# Editing a minibinder against a Staphylococcaceae ThiJ/PfpI family protein

Target, a ThiJ/PfpI family protein from Staphylococcaceae: MTKIMIVNTSIDYFGNSEAPTGLWLSELVHFYDEFKNTNVKIDIFNITGGQTPIDPVSLNLLMLDKMTKMYYRNERFMDLLHYCQPIDQAQPENYDTIYFTGGHGVMYDFPENKYIQNAVNIIYNKGGIVSAVCHGIAALLNVIDTNGNYFLQNKKSLGFQILKKFWQDETV

Starting minibinder: MSPALKILAAMILAAADAVDDDDDDDGDEKSVIVAFITPNHVLFLEVTFEGGGVKSIKPLESNSDNKDDAEDLLEELRRILSR

Computed backbone of the complex, before any changes:
């Protein structure tokens, strides 16, 4: 039985600005729905626990697709985001896959998180999948493997270039 | 379909909805980056979308030791997502 842990940012605003950020809701919903009615189990975490901030642009009801609207109105699903478990309470040995979602907020709470780094090593070393989309790649940049090398090794500069490009393409 | 392939496909489909939703952009290409790393594969993929569908999947970096396996995975992925 495949078990997936999803890790979302807990950051709700860019730095000291009033510009909101957070999870892009449809990004999570479409991933989660793909495993509906399967033997795959998904547990959702954020960094600090409690409410998962959702980017308000991602809640534009005029542009929100039908599936995401359905999940947004589903109280049981939304409770997974509102009462989310923190990453420091995860037991990564129980999962076969770790998936890091995006949003600019991750740049503030992913790169230096030691529980993320521990989870990546545990899952990778057991033959699991380490995955990220967009800014979520920030979770991998500072991971040191059990041999003392950067997890990305010679690909760390590519990962950094990708994040730098994506950050510069969005105006603050 | 292998579990790894299904997870990668799910990531790409989810990313399609995260791109800009401006109405003027319905015909425009949008792209996202996906990292997918196992002991057998180290993939950084640029996925391009057009009209709400996957247009292309381009590896930004591939491991030479796994070149044939990575290309087989990418070909299968393109088939699944092009429906």
């Amino acid at each position: 039985m495949t078990k997936i842990m999803i890790v979302n940012t807990s950051i709700d605003y860019f730095g000291n600005s009033e510009a909101p950020t957070g999870l892009w809701l449809s990004e999570l919903v479409h991933f989660y729905d793909e495993f509906k009615n399967t033997n795959v189990k998904i547990d959702i975490f954020n960094i600090t626990g409690g409410q998962t901030p959702i980017d308000p642009v991602s809640l534009n009801l005029l542009m929100l697709d039908k599936m995401t609207k359905m999940y947004y109105r589903n109280e049981r699903f939304m409770d997974l985001l509102h009462y989310c478990q923190p990453i420091d309470q995860a037991q990564p040995e129980n999962y076969d896959t770790i998936y890091f979602t995006g949003g600019h907020g991750v740049m503030y709470d992913f790169p230096e998180n030691k529980y993320i780094q521990n989870a990546v090593n545990i899952i990778y070393n057991k033959g699991g999948i380490v995955s990220a989309v967009c800014h979520g790649i920030a979770a991998l940049l500072n991971v040191i493997d059990t041999n003392g090398n950067y997890f990305l090794q010679n690909k760390k500069s590519l990962g950094f270039q990708i994040l730098k490009k994506f950050w510069q393409d969005e105006t603050v | 379909m292998s579990p790894a392939l299904k997870i990668l496909a799910a990531m790409i489909l989810a990313a399609a909805d995260a791109v800009d939703d401006d109405d003027d952009d319905d015909g425009d290409e949008k792209s996202v980056i996906v990292a997918f790393i196992t002991p057998n594969h180290v993939l950084f993929l640029e996925v391009t979308f057009e009209g709400g569908g996957v247009k292309s999947i381009k590896p930004l970096e591939s491991n030479s030791d796994n070149k044939d396996d990575a290309e087989d995975l990418l070909e299968e992925l393109r088939r699944i997502l092009s429906r």

All structures and binding effects here were computed, not measured, and may be mistaken.

## The binder's strands and first helix

The first candidate was I33V/E61Q. Binder I33 paired its backbone with target C134 and lay against I137 and I162, while binder E61 rested on target K155 and L158. The pair was predicted to be neutral, and the starting design remained the current lead. Valine kept the isoleucine's contacts, suggesting that a slightly smaller branched side chain sufficed, and Q61 made a backbone hydrogen bond with target K155.

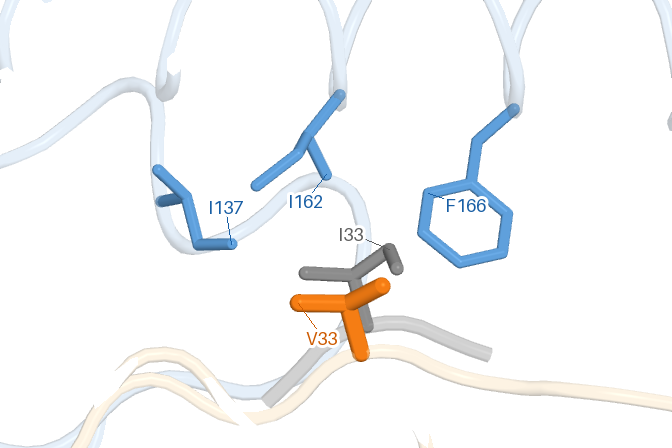
Binder edit I33V beside target I137, I162 and F166, with the old side chain gray, the new one orange and target residues blue. Only one of the repeated predictions is pictured each time, with dashes for its possible hydrogen bonds; the text counts only contacts that most of the models share.

Next came D17A/I37E. In the binder's first helix, D17 hydrogen-bonded to target H30 but sat near the like-charged D65. In its first strand, I37 contacted target Y124 and F151 and paired backbones with V130. The candidate scored far below the current lead and was dropped. No reliable bound arrangement emerged, possibly because glutamate put a charge against an aromatic patch.

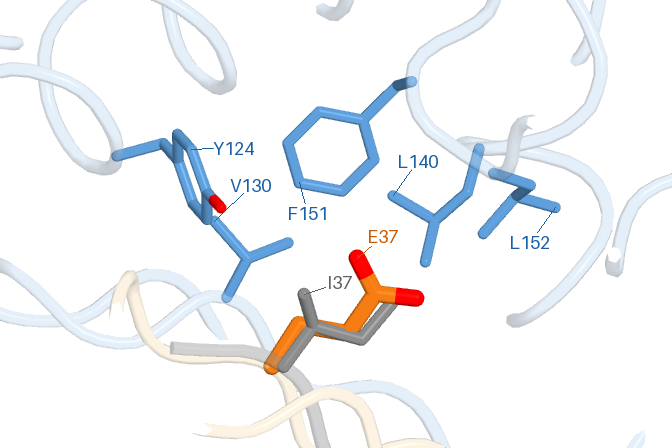
Binder I37E with target Y124, V130, L140, F151 and L152.

D17A/I37P changed the same two residues and was computed to be strongly unfavorable. Again the binder could not be placed with confidence. Proline lacks a backbone NH and suits strands poorly, so it may have disrupted the pairing with target V130.

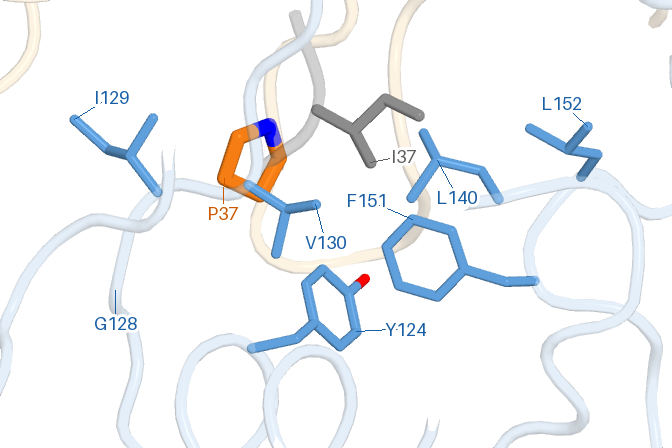
Binder I37P near target Y124, I129, V130 and F151.

In F36A/P39A, alanines replaced binder F36, which lay on target I129, and P39, which met target Y124 and G127. The edits were predicted to weaken binding and were not kept. Both alanines only grazed the target, and binder T38 also lost I129, consistent with too little nonpolar surface remaining.

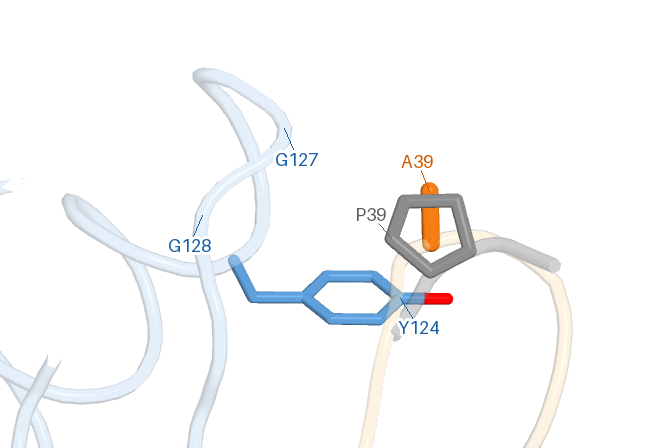
Binder P39A beside target Y124, G127 and G128.

I7E/I37H altered binder I7, nestled among target I4, F31, F35 and T97, along with I37 on the Y124/F151 patch. It was predicted to be severely deleterious and was discarded. The complex had no dependable pose; polar groups at two largely hydrophobic sites were the likely trouble.

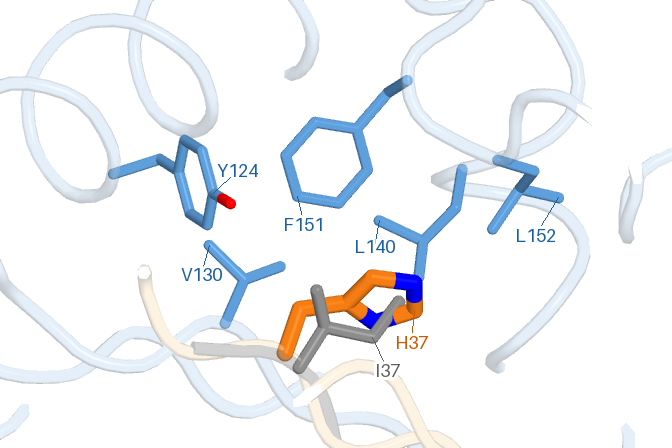
Binder I37H among target Y124, V130, L140, F151 and L152.

A4Y/F44M enlarged binder A4, which just brushed target I129, and replaced F44, a second-strand residue lying on target K155 and L158. This candidate scored below the current lead. Y4 reached I129, but M44 made only glancing contact with target G159. Losing the ring may have cost more than the tyrosine added.

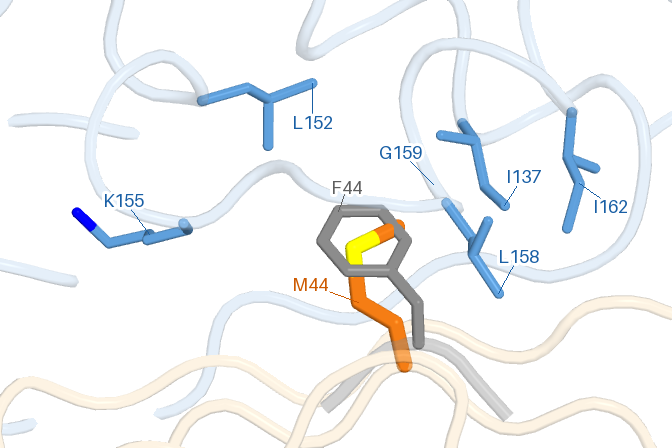
Binder F44M near target K155, L158, G159 and I162.

## The end of the helix and the hydrophobic face of the strands

A9L/D21Q changed binder A9, which had no lasting target contact, and D21, which skimmed target M63. The combination was predicted to strengthen binding and became the current lead. L9 still lacked a steady partner, whereas Q21 hydrogen-bonded to target S26, and binder I7 gained I129. Glutamine's longer, uncharged side chain plausibly suited this polar spot, though leucine could also have stabilized the helix.

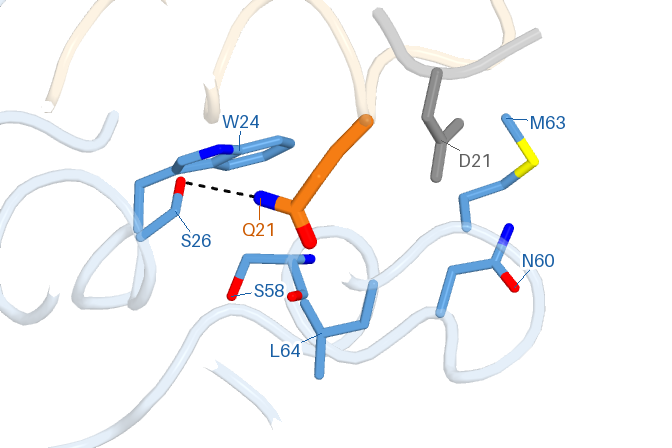
Binder D21Q near target W24, S26, S58 and M63.

The next candidate was F44Y/S64Y. Binder F44 now touched target I137, L152, K155, L158 and I162, while S64 had no regular partner. The edits were predicted to diminish binding and were set aside. Y44 retained only L152, and Y64 found no stable contact. The added hydroxyl may have fitted poorly in these mostly nonpolar surroundings.

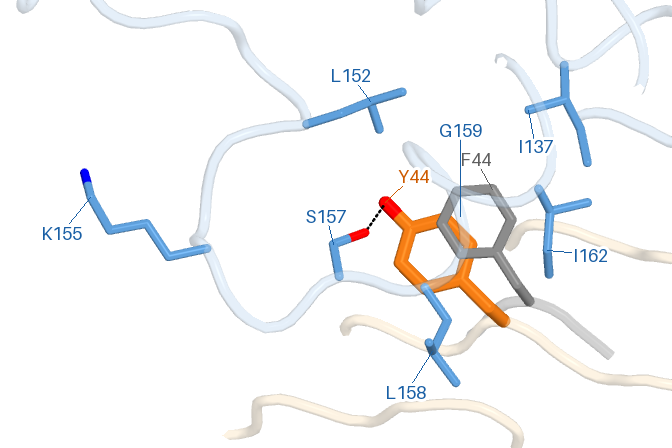
Binder F44Y with target I137, L152, K155, L158 and I162.

A10Q/I37V enlarged binder A10, which faced target F31, E34 and F35, and shortened I37 at target Y124 and F151. It was computed to be unfavorable, leaving the current lead in place. Both positions kept their partners, including the V130 backbone pairing, so the contacts did not explain the decline.

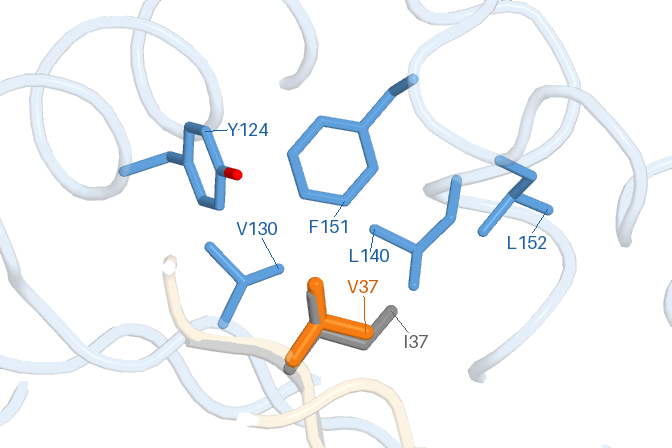
Binder I37V beside target Y124, V130 and F151.

In A35L/N63D, binder A35 had paired its backbone with target A132 and touched I137, while N63 had no persistent contact. The candidate scored above the current lead and replaced it. L35 preserved those contacts and also reached target L140 and L163, while D63 had no steady partner in this model. Nearby contacts shifted, with binder V42 and F44 gaining target K156 and F44 losing L158. Leucine probably filled hydrophobic space that alanine had left open, although it was not tested alone.

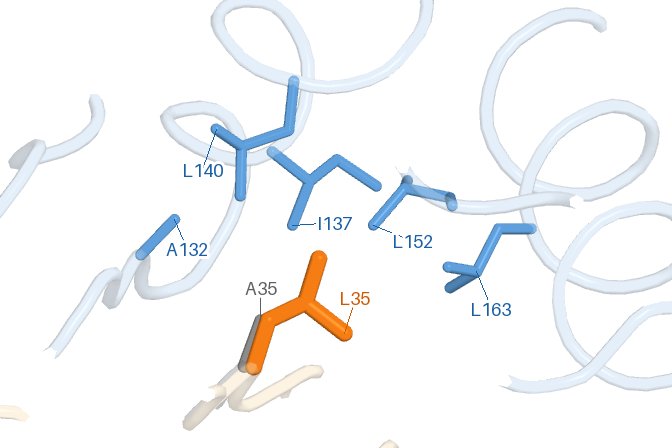
Binder A35L among target A132, I137, L140, L152 and L163.

## The helix face and the flanks of the strands

M11Q/A18K changed binder M11, which lay against target F31, Y99, S131 and A132, and A18, which touched target W24. It was predicted to be deleterious and was not adopted. Q11 hydrogen-bonded to S131 and the A132 backbone, and K18 contacted W24 and E27, but binder A14 lost target H30 and F31. The bulky lysine may have nudged this part of the helix away.

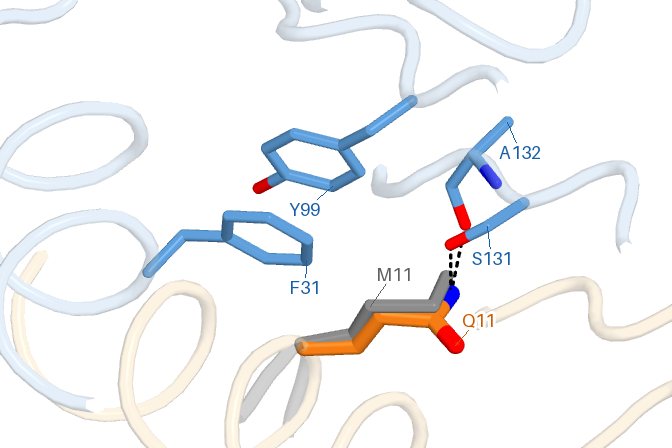
Binder M11Q with target F31, Y99, S131 and A132.

V34Y/P39L replaced binder V34, only lightly in contact with target A132 and V133, and P39, set against target Y124 and G127. The pair was predicted to weaken binding and was dropped. Y34 settled on V133 and L39 kept the proline's partners, yet binder K6 lost its hydrogen bond to target E34 and its contact with F35, and I7 lost F31. Extra bulk may have displaced the helix.

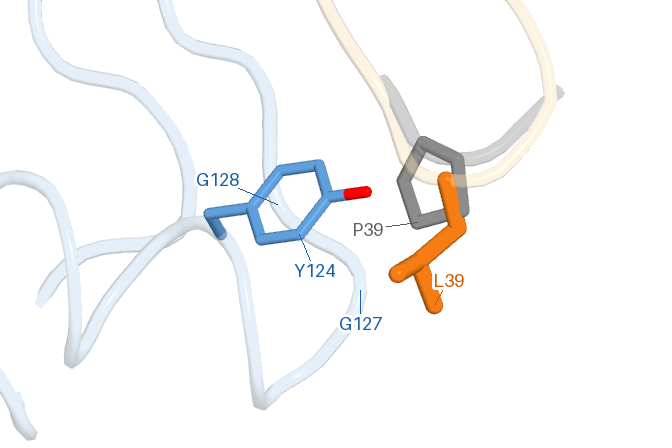
Binder P39L beside target Y124, G127 and G128.

I7V/V42S trimmed binder I7 in the target's I4/F31/F35/T97 pocket and changed V42, which rested on target K155 and K156. It scored below the current lead, which stayed. V7 picked up I129 but no longer reached I4 or F35, and S42 traded its packing for a hydrogen bond to K155. Reduced nonpolar contact at either site could account for the result.

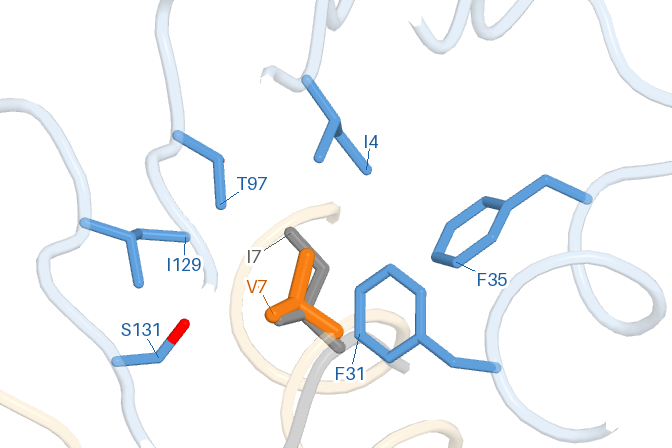
Binder I7V among target I4, F31, F35, T97 and I129.

D17A/R83K followed. Binder D17 was hydrogen-bonded to target S26 and H30, still close to D65, and the terminal R83 had no steady contact. These edits were predicted to boost binding, and the candidate became the current lead. A17 stayed against H30 and K83 remained unengaged, while binder K6 and L13 gained packing on target E34, and M11 on V133. Relief of repulsion from D65 probably outweighed the lost hydrogen bonds. This also suggested that the earlier D17A candidates had suffered from their edits at position 37.

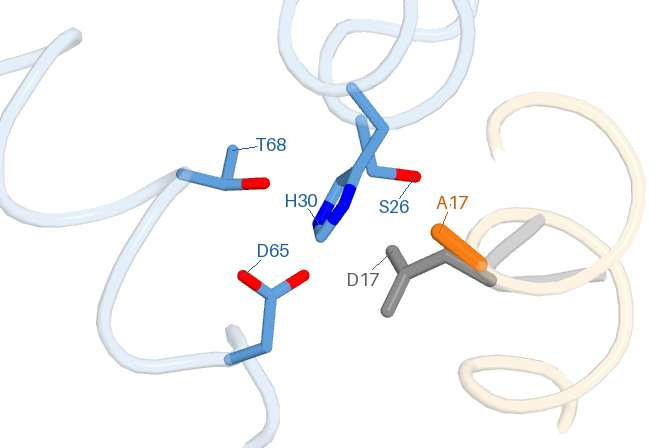
Binder D17A near target S26, H30, D65 and T68.

## The target's aromatic patch and its E34 edge

S31K/I37E paired an edit at binder S31, which had no consistent partner, with one at I37, now touching target Y124, F151 and K155. The predicted effect was strongly deleterious, and neither edit was kept. K31 found no partner either. E37 held the V130 backbone pairing and F151 but lost Y124 and K155, so even a nearby lysine apparently could not offset a charge on this patch.

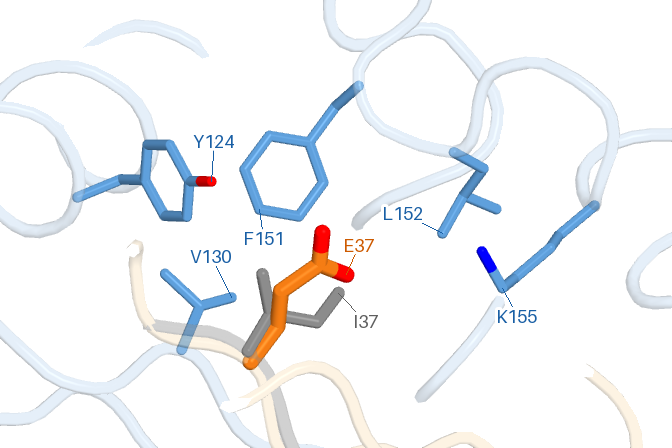
Binder I37E with target Y124, V130, F151, L152 and K155.

I37E/E61P combined that substitution with one at binder E61, which lay along target K156 and L158 and hydrogen-bonded to the backbone of L158 and G159. It scored far below the current lead. E37 lost its V130 pairing and touched only I129, while P61 scarcely met L158. The charge at 37 was again a likely cause, perhaps compounded by the missing hydrogen bonds at 61.

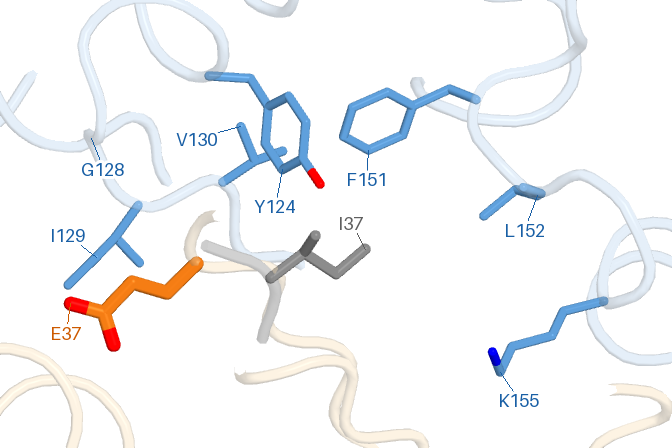
Binder I37E near target Y124, I129, V130, F151 and K155.

K6R/M11Q changed binder K6, which touched target F35 and formed a salt bridge and a hydrogen bond with E34, and M11, lodged against target F31, Y99 and S131 to V133. It was predicted to be neutral, so the current lead stood. R6 kept the salt bridge and reached target T38. Q11 again hydrogen-bonded to S131 and the A132 backbone, which may have compensated for its polarity. That made A18K the likelier liability in M11Q/A18K.

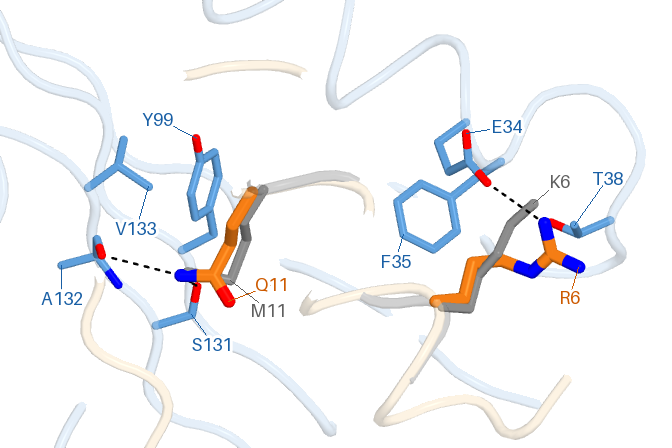
Binder M11Q and K6R with target E34, F35, Y99, S131 and A132.

In K6R/I37Q, the same edit at the E34 salt bridge accompanied a change to binder I37 on target Y124, F151 and K155. The candidate was predicted to weaken binding greatly and was discarded. R6 retained the bridge, and Q37 kept Y124, F151 and the V130 pairing but lost K155. Since K6R had appeared in a neutral candidate, glutamine was the main suspect, implying that even an uncharged polar group suited this patch poorly.

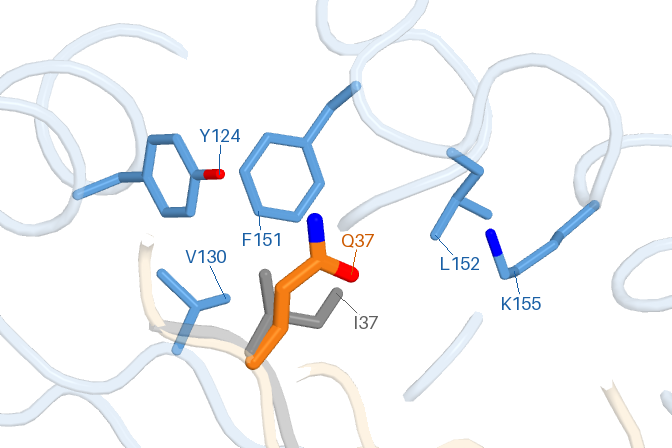
Binder I37Q beside target Y124, V130, F151, L152 and K155.

## What this target wants from a binder

The best design carried A9L/D17A/D21Q/A35L/N63D/R83K. It scored far above the start, and its interface was modelled with confidence.

Final sequence: MSPALKILLAMILAAAAAVDQDDDDDGDEKSVIVLFITPNHVLFLEVTFEGGGVKSIKPLESDSDNKDDAEDLLEELRRILSK

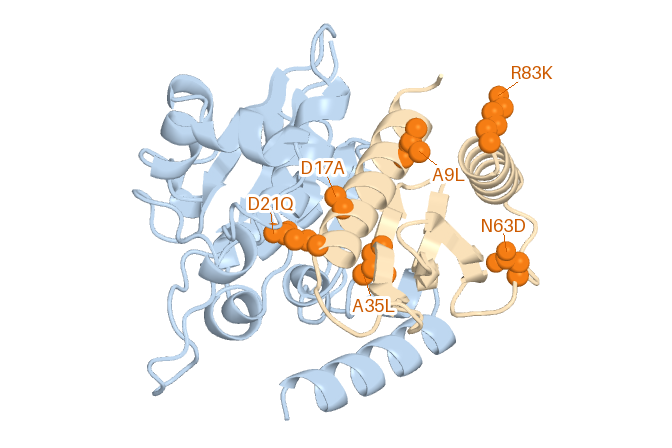
The final complex, with the target pale blue, the binder pale orange and side chains that differ from the start as orange spheres.

The predictions favored a binder strand whose backbone at positions 33, 35 and 37 paired with target C134, A132 and V130, with hydrophobic side chains at all three. Isoleucine at 37, against target Y124 and F151, appeared most important: every candidate with a charged or polar residue or proline there fell far behind. Leucine suited 35, reaching target I137, L140 and L163, while 33 tolerated valine. Binder F36, P39, V42 and F44 supplied the surrounding packing and seemed best retained, though each was edited only alongside another position.

On the helix, the models favored isoleucine at 7 for the target's F31/F35 pocket, small residues at 10, 14 and 18, and a positive charge at 6 for target E34. Position 11 accepted methionine or a hydrogen-bonding glutamine. Uncharged residues were preferred to aspartate at 17, near target H30 and D65, and at 21, where glutamine reached target W24, S26 and S58. Farther along the binder, acidic residues suited the final model, with E61 bonding to the target's L158/G159 backbone and D63 forming a salt bridge with K156.

The features to avoid, by these predictions, were polarity on the aromatic patch, proline in the paired strand, a negative charge beside target D65, and added bulk that could lift the helix off the target.